Engineer: The target is a bacterial DUF4303 domain-containing protein.

Target sequence: MAVPTVEQLTDAVVDAAATAFRELFATGETFYYCVLITTGDALPPYIAAWSHESLANAGDPELDRWHYASSPYLDFGSQHFAPVRDLWFARPAIDTGDCRTEYDLRMTALESAMLRLDAADVFGSADARQRLMINVEVVPPDHTNTERAIRLNPPESITQWLAEAAEPLDDGTVA

Starting minibinder sequence: RRRRWEFIGTDDFDRDPDVIVYVFSFRRDDDDDDDSVELELVEVYDKKDNSLRIVPVTVEVLPRR

All structures and binding outcomes here are computed, not measured.

Quick check on L52A in the binder's fourth strand: gain, loss or wash?

Analyst: A predicted gain, so it becomes the baseline. Leu52 lay against target Tyr46 and Arg85; alanine keeps only Arg85. Elsewhere, binder Arg4 gains a salt bridge to target Glu167 and binder Pro56 reaches target Leu74, while binder Phe26 and Leu41 lose some contact. The smaller side chain may let the sheet settle more comfortably.

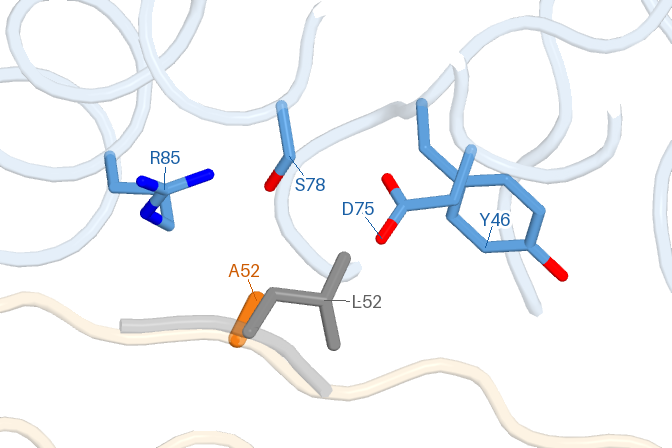
L52A beside target Tyr46, Asp75, Ser78 and Arg85, with the old side chain gray, the new one orange and target residues blue. These views use one predicted model apiece and draw its polar contacts as dashes; the description keeps to bonds found in a majority of the models.

Engineer: Do T10I in strand one, with F24Y and F26A in strand two, make the binder stick better?

Analyst: No, predicted binding is far worse, and the baseline stays. Ile10 meets target Val139 and Pro140, where threonine only grazed the proline. But Tyr24 keeps target Thr39 while losing Val139, and Ala26 gives up the phenylalanine's contact with target His67. Lost aromatic packing may outweigh the new contact, though this step cannot separate the swaps.

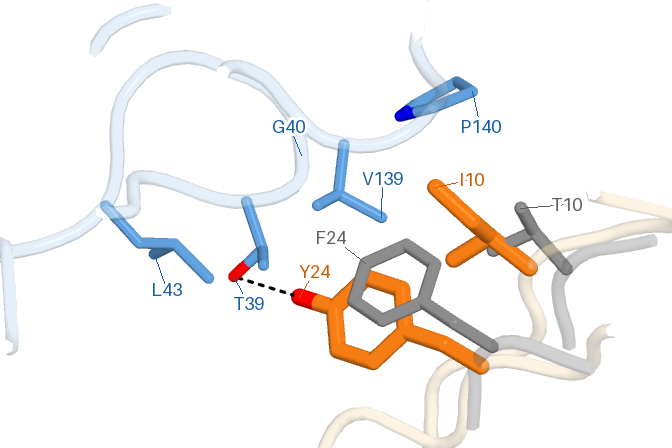
F24Y and T10I near target Thr39, Leu43, Val139 and Pro140.

Engineer: Should I prioritize I54V, in strand four?

Analyst: No, predicted binding falls sharply. Valine touches the same target residues as isoleucine, Tyr46, Leu74 and Asp75, so the contacts alone don't explain the drop. Being a carbon shorter, it may fill this largely hydrophobic patch less snugly. Ile54 stays.

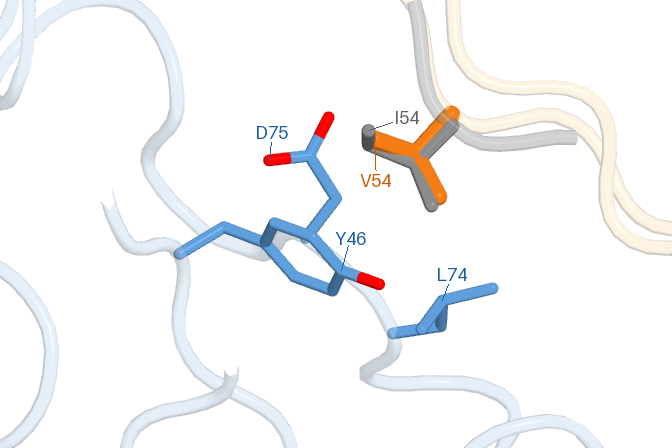
I54V with target Tyr46, Leu74 and Asp75.

Engineer: Is R2N in the N-terminal loop, together with E43D in strand three, a gain or a loss?

Analyst: Seemingly a large loss: the prediction no longer places the binder reliably, so the pair is dropped. Binder Arg2 had touched target Ala163 and Glu164, hydrogen bonding to the alanine's backbone, and binder Glu43 had hydrogen bonded to target Tyr46. Aspartate keeps the charge but may be too short for that bond. Either swap could be responsible.

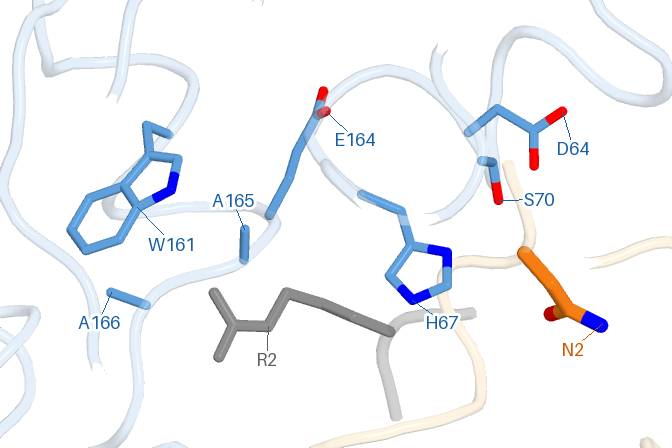
R2N laid onto the earlier design's pose, near target Trp161, Glu164, Ala165 and Ala166.

Engineer: Which way does binding move with W5Y in strand one, plus E43Q and Y45E in strand three?

Analyst: Steeply downward in the prediction, with no dependable placement, and the baseline holds. Binder Trp5 had rested against target Leu63 and His67 and hydrogen bonded to Asp64 and His67. Binder Tyr45 had covered target Leu43, Pro44 and Phe89, a nonpolar surface that probably suits glutamate poorly. Glutamine also removes the charge from the binder's partner for target Tyr46. The blame cannot be divided.

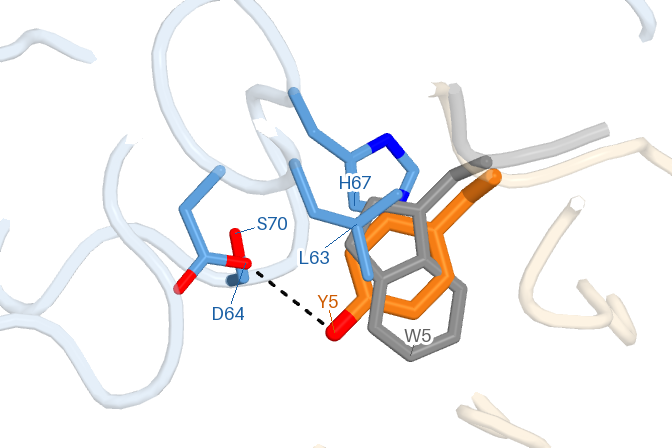
W5Y with target Leu63, Asp64, His67 and Ser70.

Engineer: Does R2M in the loop, with L39F in strand three, enhance binding?

Analyst: No, it reduces predicted binding, so neither is kept. Met2 still touches target Glu164 but loses arginine's contact and hydrogen bond with Ala163. Phe39 extends leucine's contact with target Ala69 to His67 and Ser70, while binder Arg3 leaves target Leu63. The ring's wider reach brings no net benefit in this pairing.

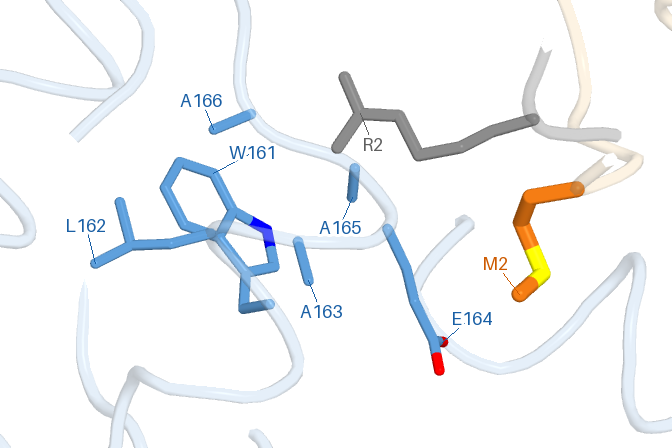
R2M near target Ala163, Glu164 and Ala165.

Engineer: F26K in strand two: gain, loss or wash?

Analyst: A large predicted loss, and it is discarded. Binder Phe26 lay against target His67; with lysine, the modelled complex is too uncertain to read contacts from. A flexible, charged chain is probably a poor substitute for a flat ring here, which also fits the earlier setback involving F26A.

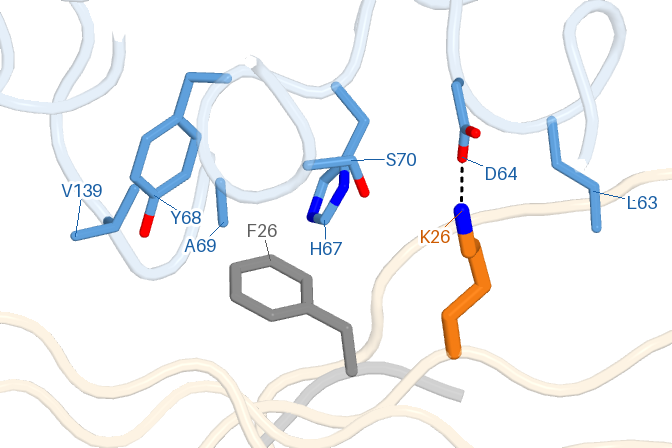
F26K near target Leu63, His67, Tyr68 and Ala69.

Engineer: Does F7L, in strand one, make the binder hold the target better?

Analyst: No, predicted binding is worse, so Phe7 stays. Its ring spanned target Val139, Pro140 and Pro141, whereas leucine reaches only Pro140. Aromatic faces pack well against proline rings, and the smaller side chain probably leaves this patch undercovered. Binder Tyr22 also loses its hydrogen bond to target Asp41.

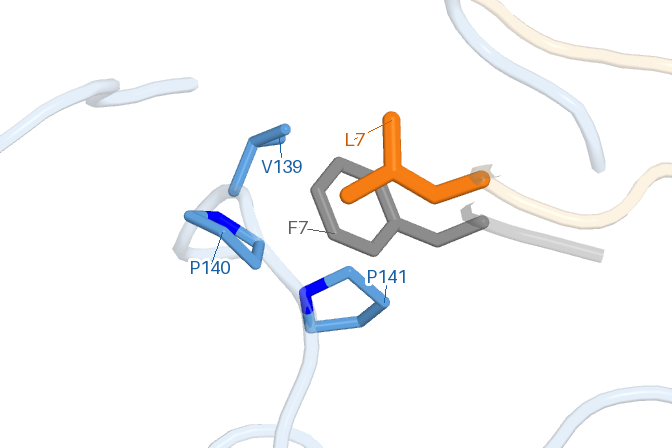
F7L with target Val139, Pro140 and Pro141.

Engineer: Should I give priority to R53D, in strand four?

Analyst: There is no particular reason to; predicted binding is about the same, and so the baseline stands. Neither side chain makes lasting contact with the target, which may be why reversing the charge is tolerated. The salt bridge from binder Arg4 to target Glu167 disappears without evident cost.

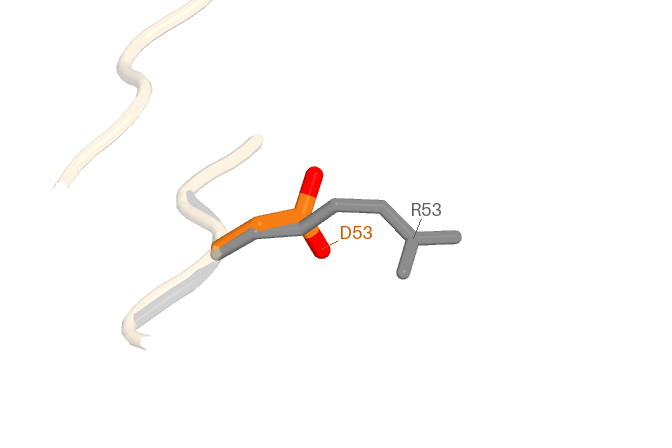
R53D, with no target residue near enough to be drawn.

Engineer: Would you call R2P, T10S and I54V together a gain or a loss?

Analyst: Seemingly a loss in predicted binding, and the set is rejected. In the loop, Pro2 keeps target Glu164 but loses Ala163. In strand one, Ser10 gives up a faint contact with target Pro140. Val54 retains its neighbors and adds a backbone hydrogen bond to target Asp75. The drop is milder than with I54V alone, so the other swaps may partly compensate.

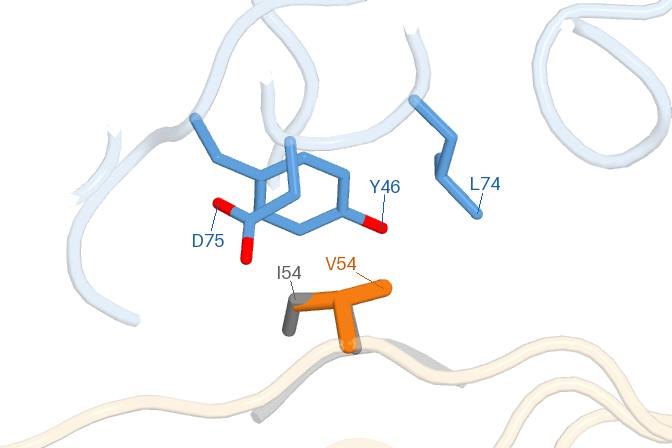
I54V beside target Tyr46, Leu74 and Asp75.

Engineer: What direction does binding take with L41A and Y45M, both in strand three?

Analyst: Far downward, as modelled, and the binder's position becomes uncertain. Binder Leu41 had touched target Tyr68 and Ala69. Binder Tyr45 had covered target Leu43, Pro44 and Phe89 and hydrogen bonded to the Pro44 backbone. Alanine removes bulk, and methionine has neither ring nor hydroxyl, so either could undermine the fit. The baseline stays.

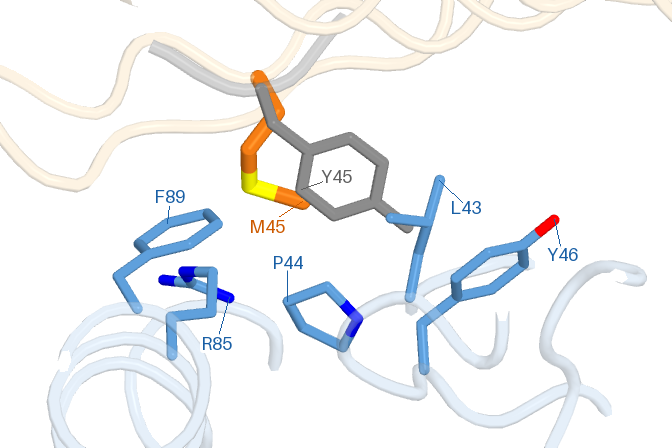
Y45M with target Leu43, Pro44, Tyr46, Arg85 and Phe89.

Engineer: Does R28K in strand two, with P56A in strand four, enhance binding?

Analyst: Yes, it enhances predicted binding, and both swaps enter the baseline. Lys28 keeps arginine's contact with target Leu63 and forms a salt bridge to Asp60. Ala56 only brushes target Ala69 and Leu74, but binder Leu41 regains Leu74, and binder Phe24 reaches target Pro140. The salt bridge may help, as may removing a proline from a strand; neither is tested alone.

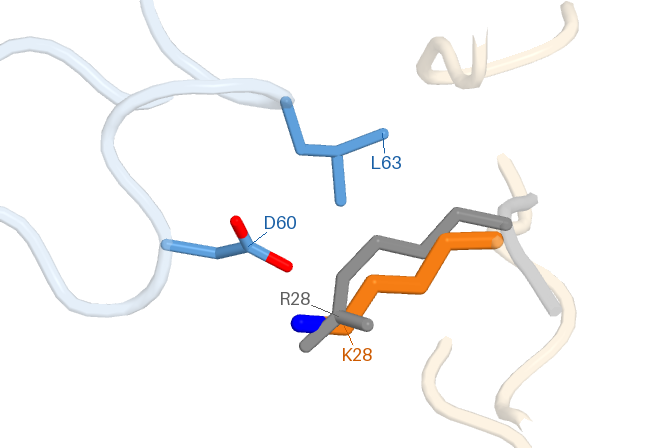
R28K with target Asp60 and Leu63.

Engineer: A quick check on W5F with K28A, in strands one and two: gain, loss or wash?

Analyst: A large predicted loss, so both are left out. Phe5 still meets target Leu63 and His67 but lacks the ring NH needed for tryptophan's hydrogen bond to Asp64. Ala28 keeps target Leu63 and loses the Asp60 salt bridge. Losing polar links to this acidic stretch is a plausible cause, though binder Ile20 also comes away from target Leu43 and Phe89.

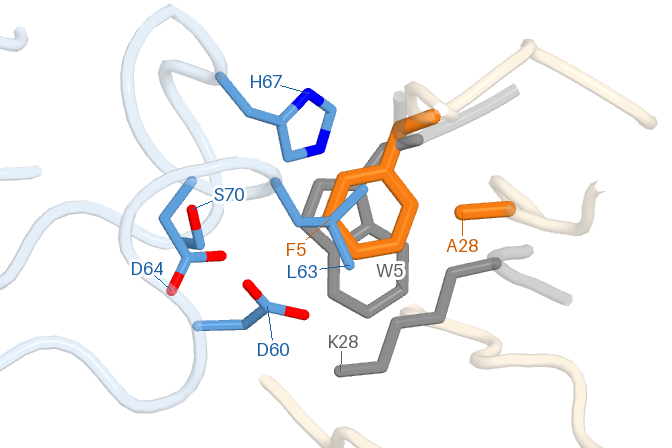
W5F and K28A near target Asp60, Leu63, Asp64 and His67.

Engineer: Does the binder stick better with W5F plus I54V and V59T in strand four?

Analyst: No, predicted binding is much worse, and the baseline holds. Phe5 again lacks the bond to target Asp64. Val54 keeps its neighbors and adds the backbone bond to target Asp75, while binder position 59 stays clear of the target with either residue. I54V was costly alone, so this step cannot establish how much W5F contributes.

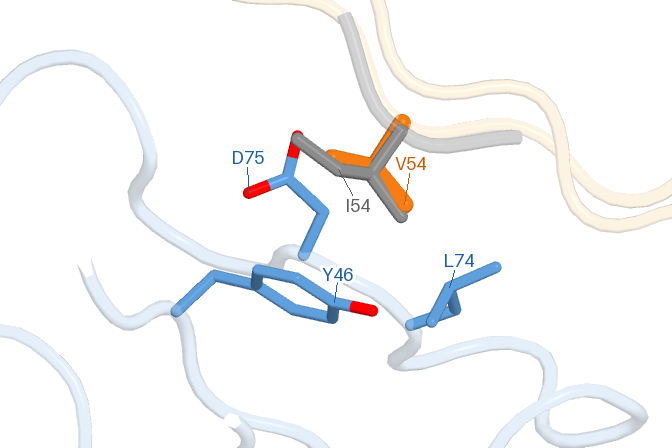
I54V against target Tyr46, Leu74 and Asp75.

Engineer: Should I prioritize R2P in the loop, combined with Y22L in strand two and S51T in strand four?

Analyst: Yes, predicted binding rises, and this becomes the baseline. Binder Arg2 had hydrogen bonds to the backbone of target Glu62 and Glu164 and a salt bridge to Glu164, but sat near the like charge of Arg65. Proline touches both glutamates without that repulsion. Leu22 gives up the hydrogen bond to target Asp41 and only grazes Thr39 and Leu43. Thr51, like serine, just brushes target Arg85, and binder Ala52 gains a backbone bond to target Ser78. Charge relief may contribute, but R2P also appeared in a losing set, and no swap can claim the credit.

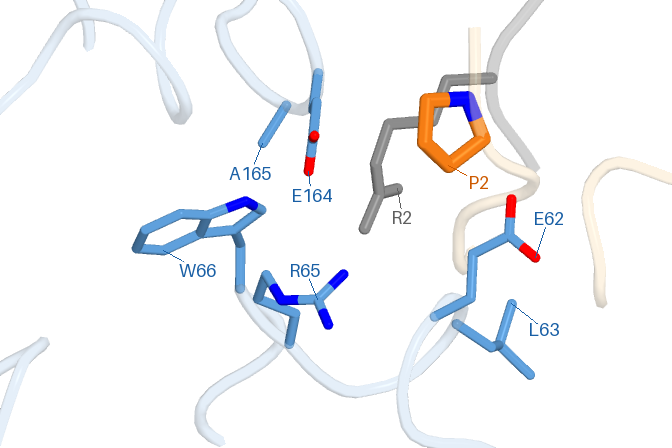
R2P near target Glu62, Arg65, Trp66 and Glu164.

Engineer: Is V55I, in strand four, a gain or a loss?

Analyst: Seemingly neither; it is a predicted wash, and Val55 stays. Both side chains make only glancing contact with target Leu74, so the extra carbon probably has little to fill.

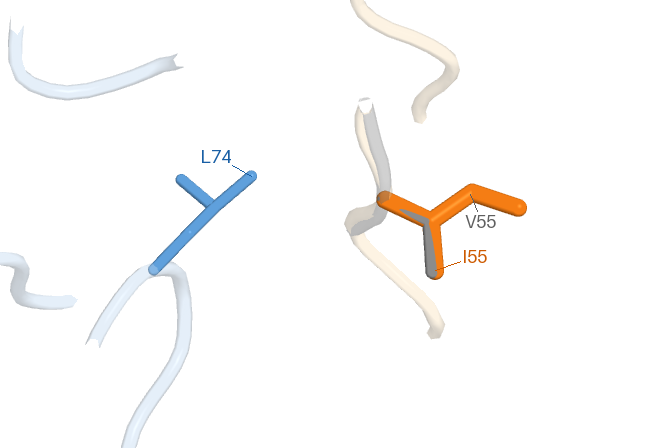
V55I beside target Leu74.

Engineer: Which way does binding go with W5F and G9E in strand one, plus I54V?

Analyst: Sharply downward in the prediction, with no trustworthy binding position, so the set is dropped. Binder Trp5 had linked to target Leu63, Asp64 and His67, and binder Ile54 to target Tyr46, Leu74 and Asp75. Binder Gly9 had no lasting contact. Shrinking both interface side chains may suffice to explain the loss, leaving glutamate's role unknown.

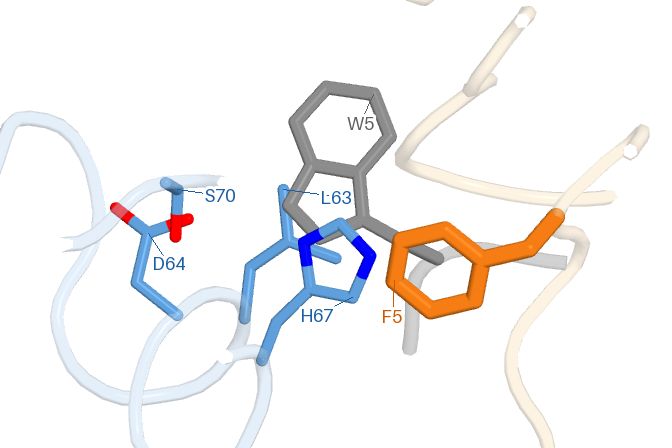
W5F laid onto the earlier design's pose, with target Leu63, Asp64, His67 and Ser70.

Engineer: Which design comes out best overall?

Analyst: The one carrying R2P, Y22L, R28K, S51T, L52A and P56A. Its predicted binding is far better than the start's, and its modelled interface is confident.

Final sequence: RPRRWEFIGTDDFDRDPDVIVLVFSFRKDDDDDDDSVELELVEVYDKKDNTARIVAVTVEVLPRR

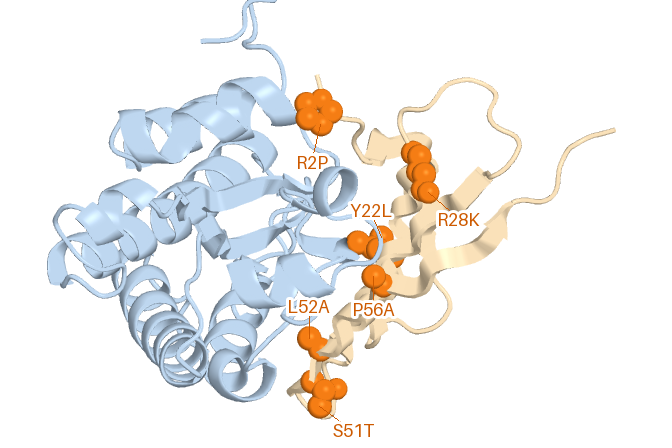
The final complex, with the target pale blue, the binder pale orange and side chains that differ from the start as orange spheres.

Engineer: What does this target want from a binder?

Analyst: The predictions favor a sheet presenting aromatic and hydrophobic side chains. Single swaps give the clearest evidence: binder Phe26 against target His67, Phe7 over the target's Pro140 and Pro141, and Ile54 against target Tyr46, Leu74 and Asp75. At binder position 52, beside target Arg85, small alanine is preferred to leucine.

Combined swaps suggest, less firmly, keeping binder Trp5 for target Leu63, Asp64 and His67, and Tyr45 for target Leu43, Pro44 and Phe89. The same goes for binder Phe24 by target Val139, Leu41 by target Tyr68 and Ala69, and Glu43 bonding to target Tyr46.

At the edges, the final model pairs binder Arg3 and Arg4 with target Asp60 and Glu167, and binder Asn50 hydrogen bonds to target Arg85 and Asp86, though none of these was varied. Binder positions 53 and 55 tolerate the swaps tried. The predictions argue against trimming Ile54, replacing the main aromatic rings, or putting a charge in place of Phe26.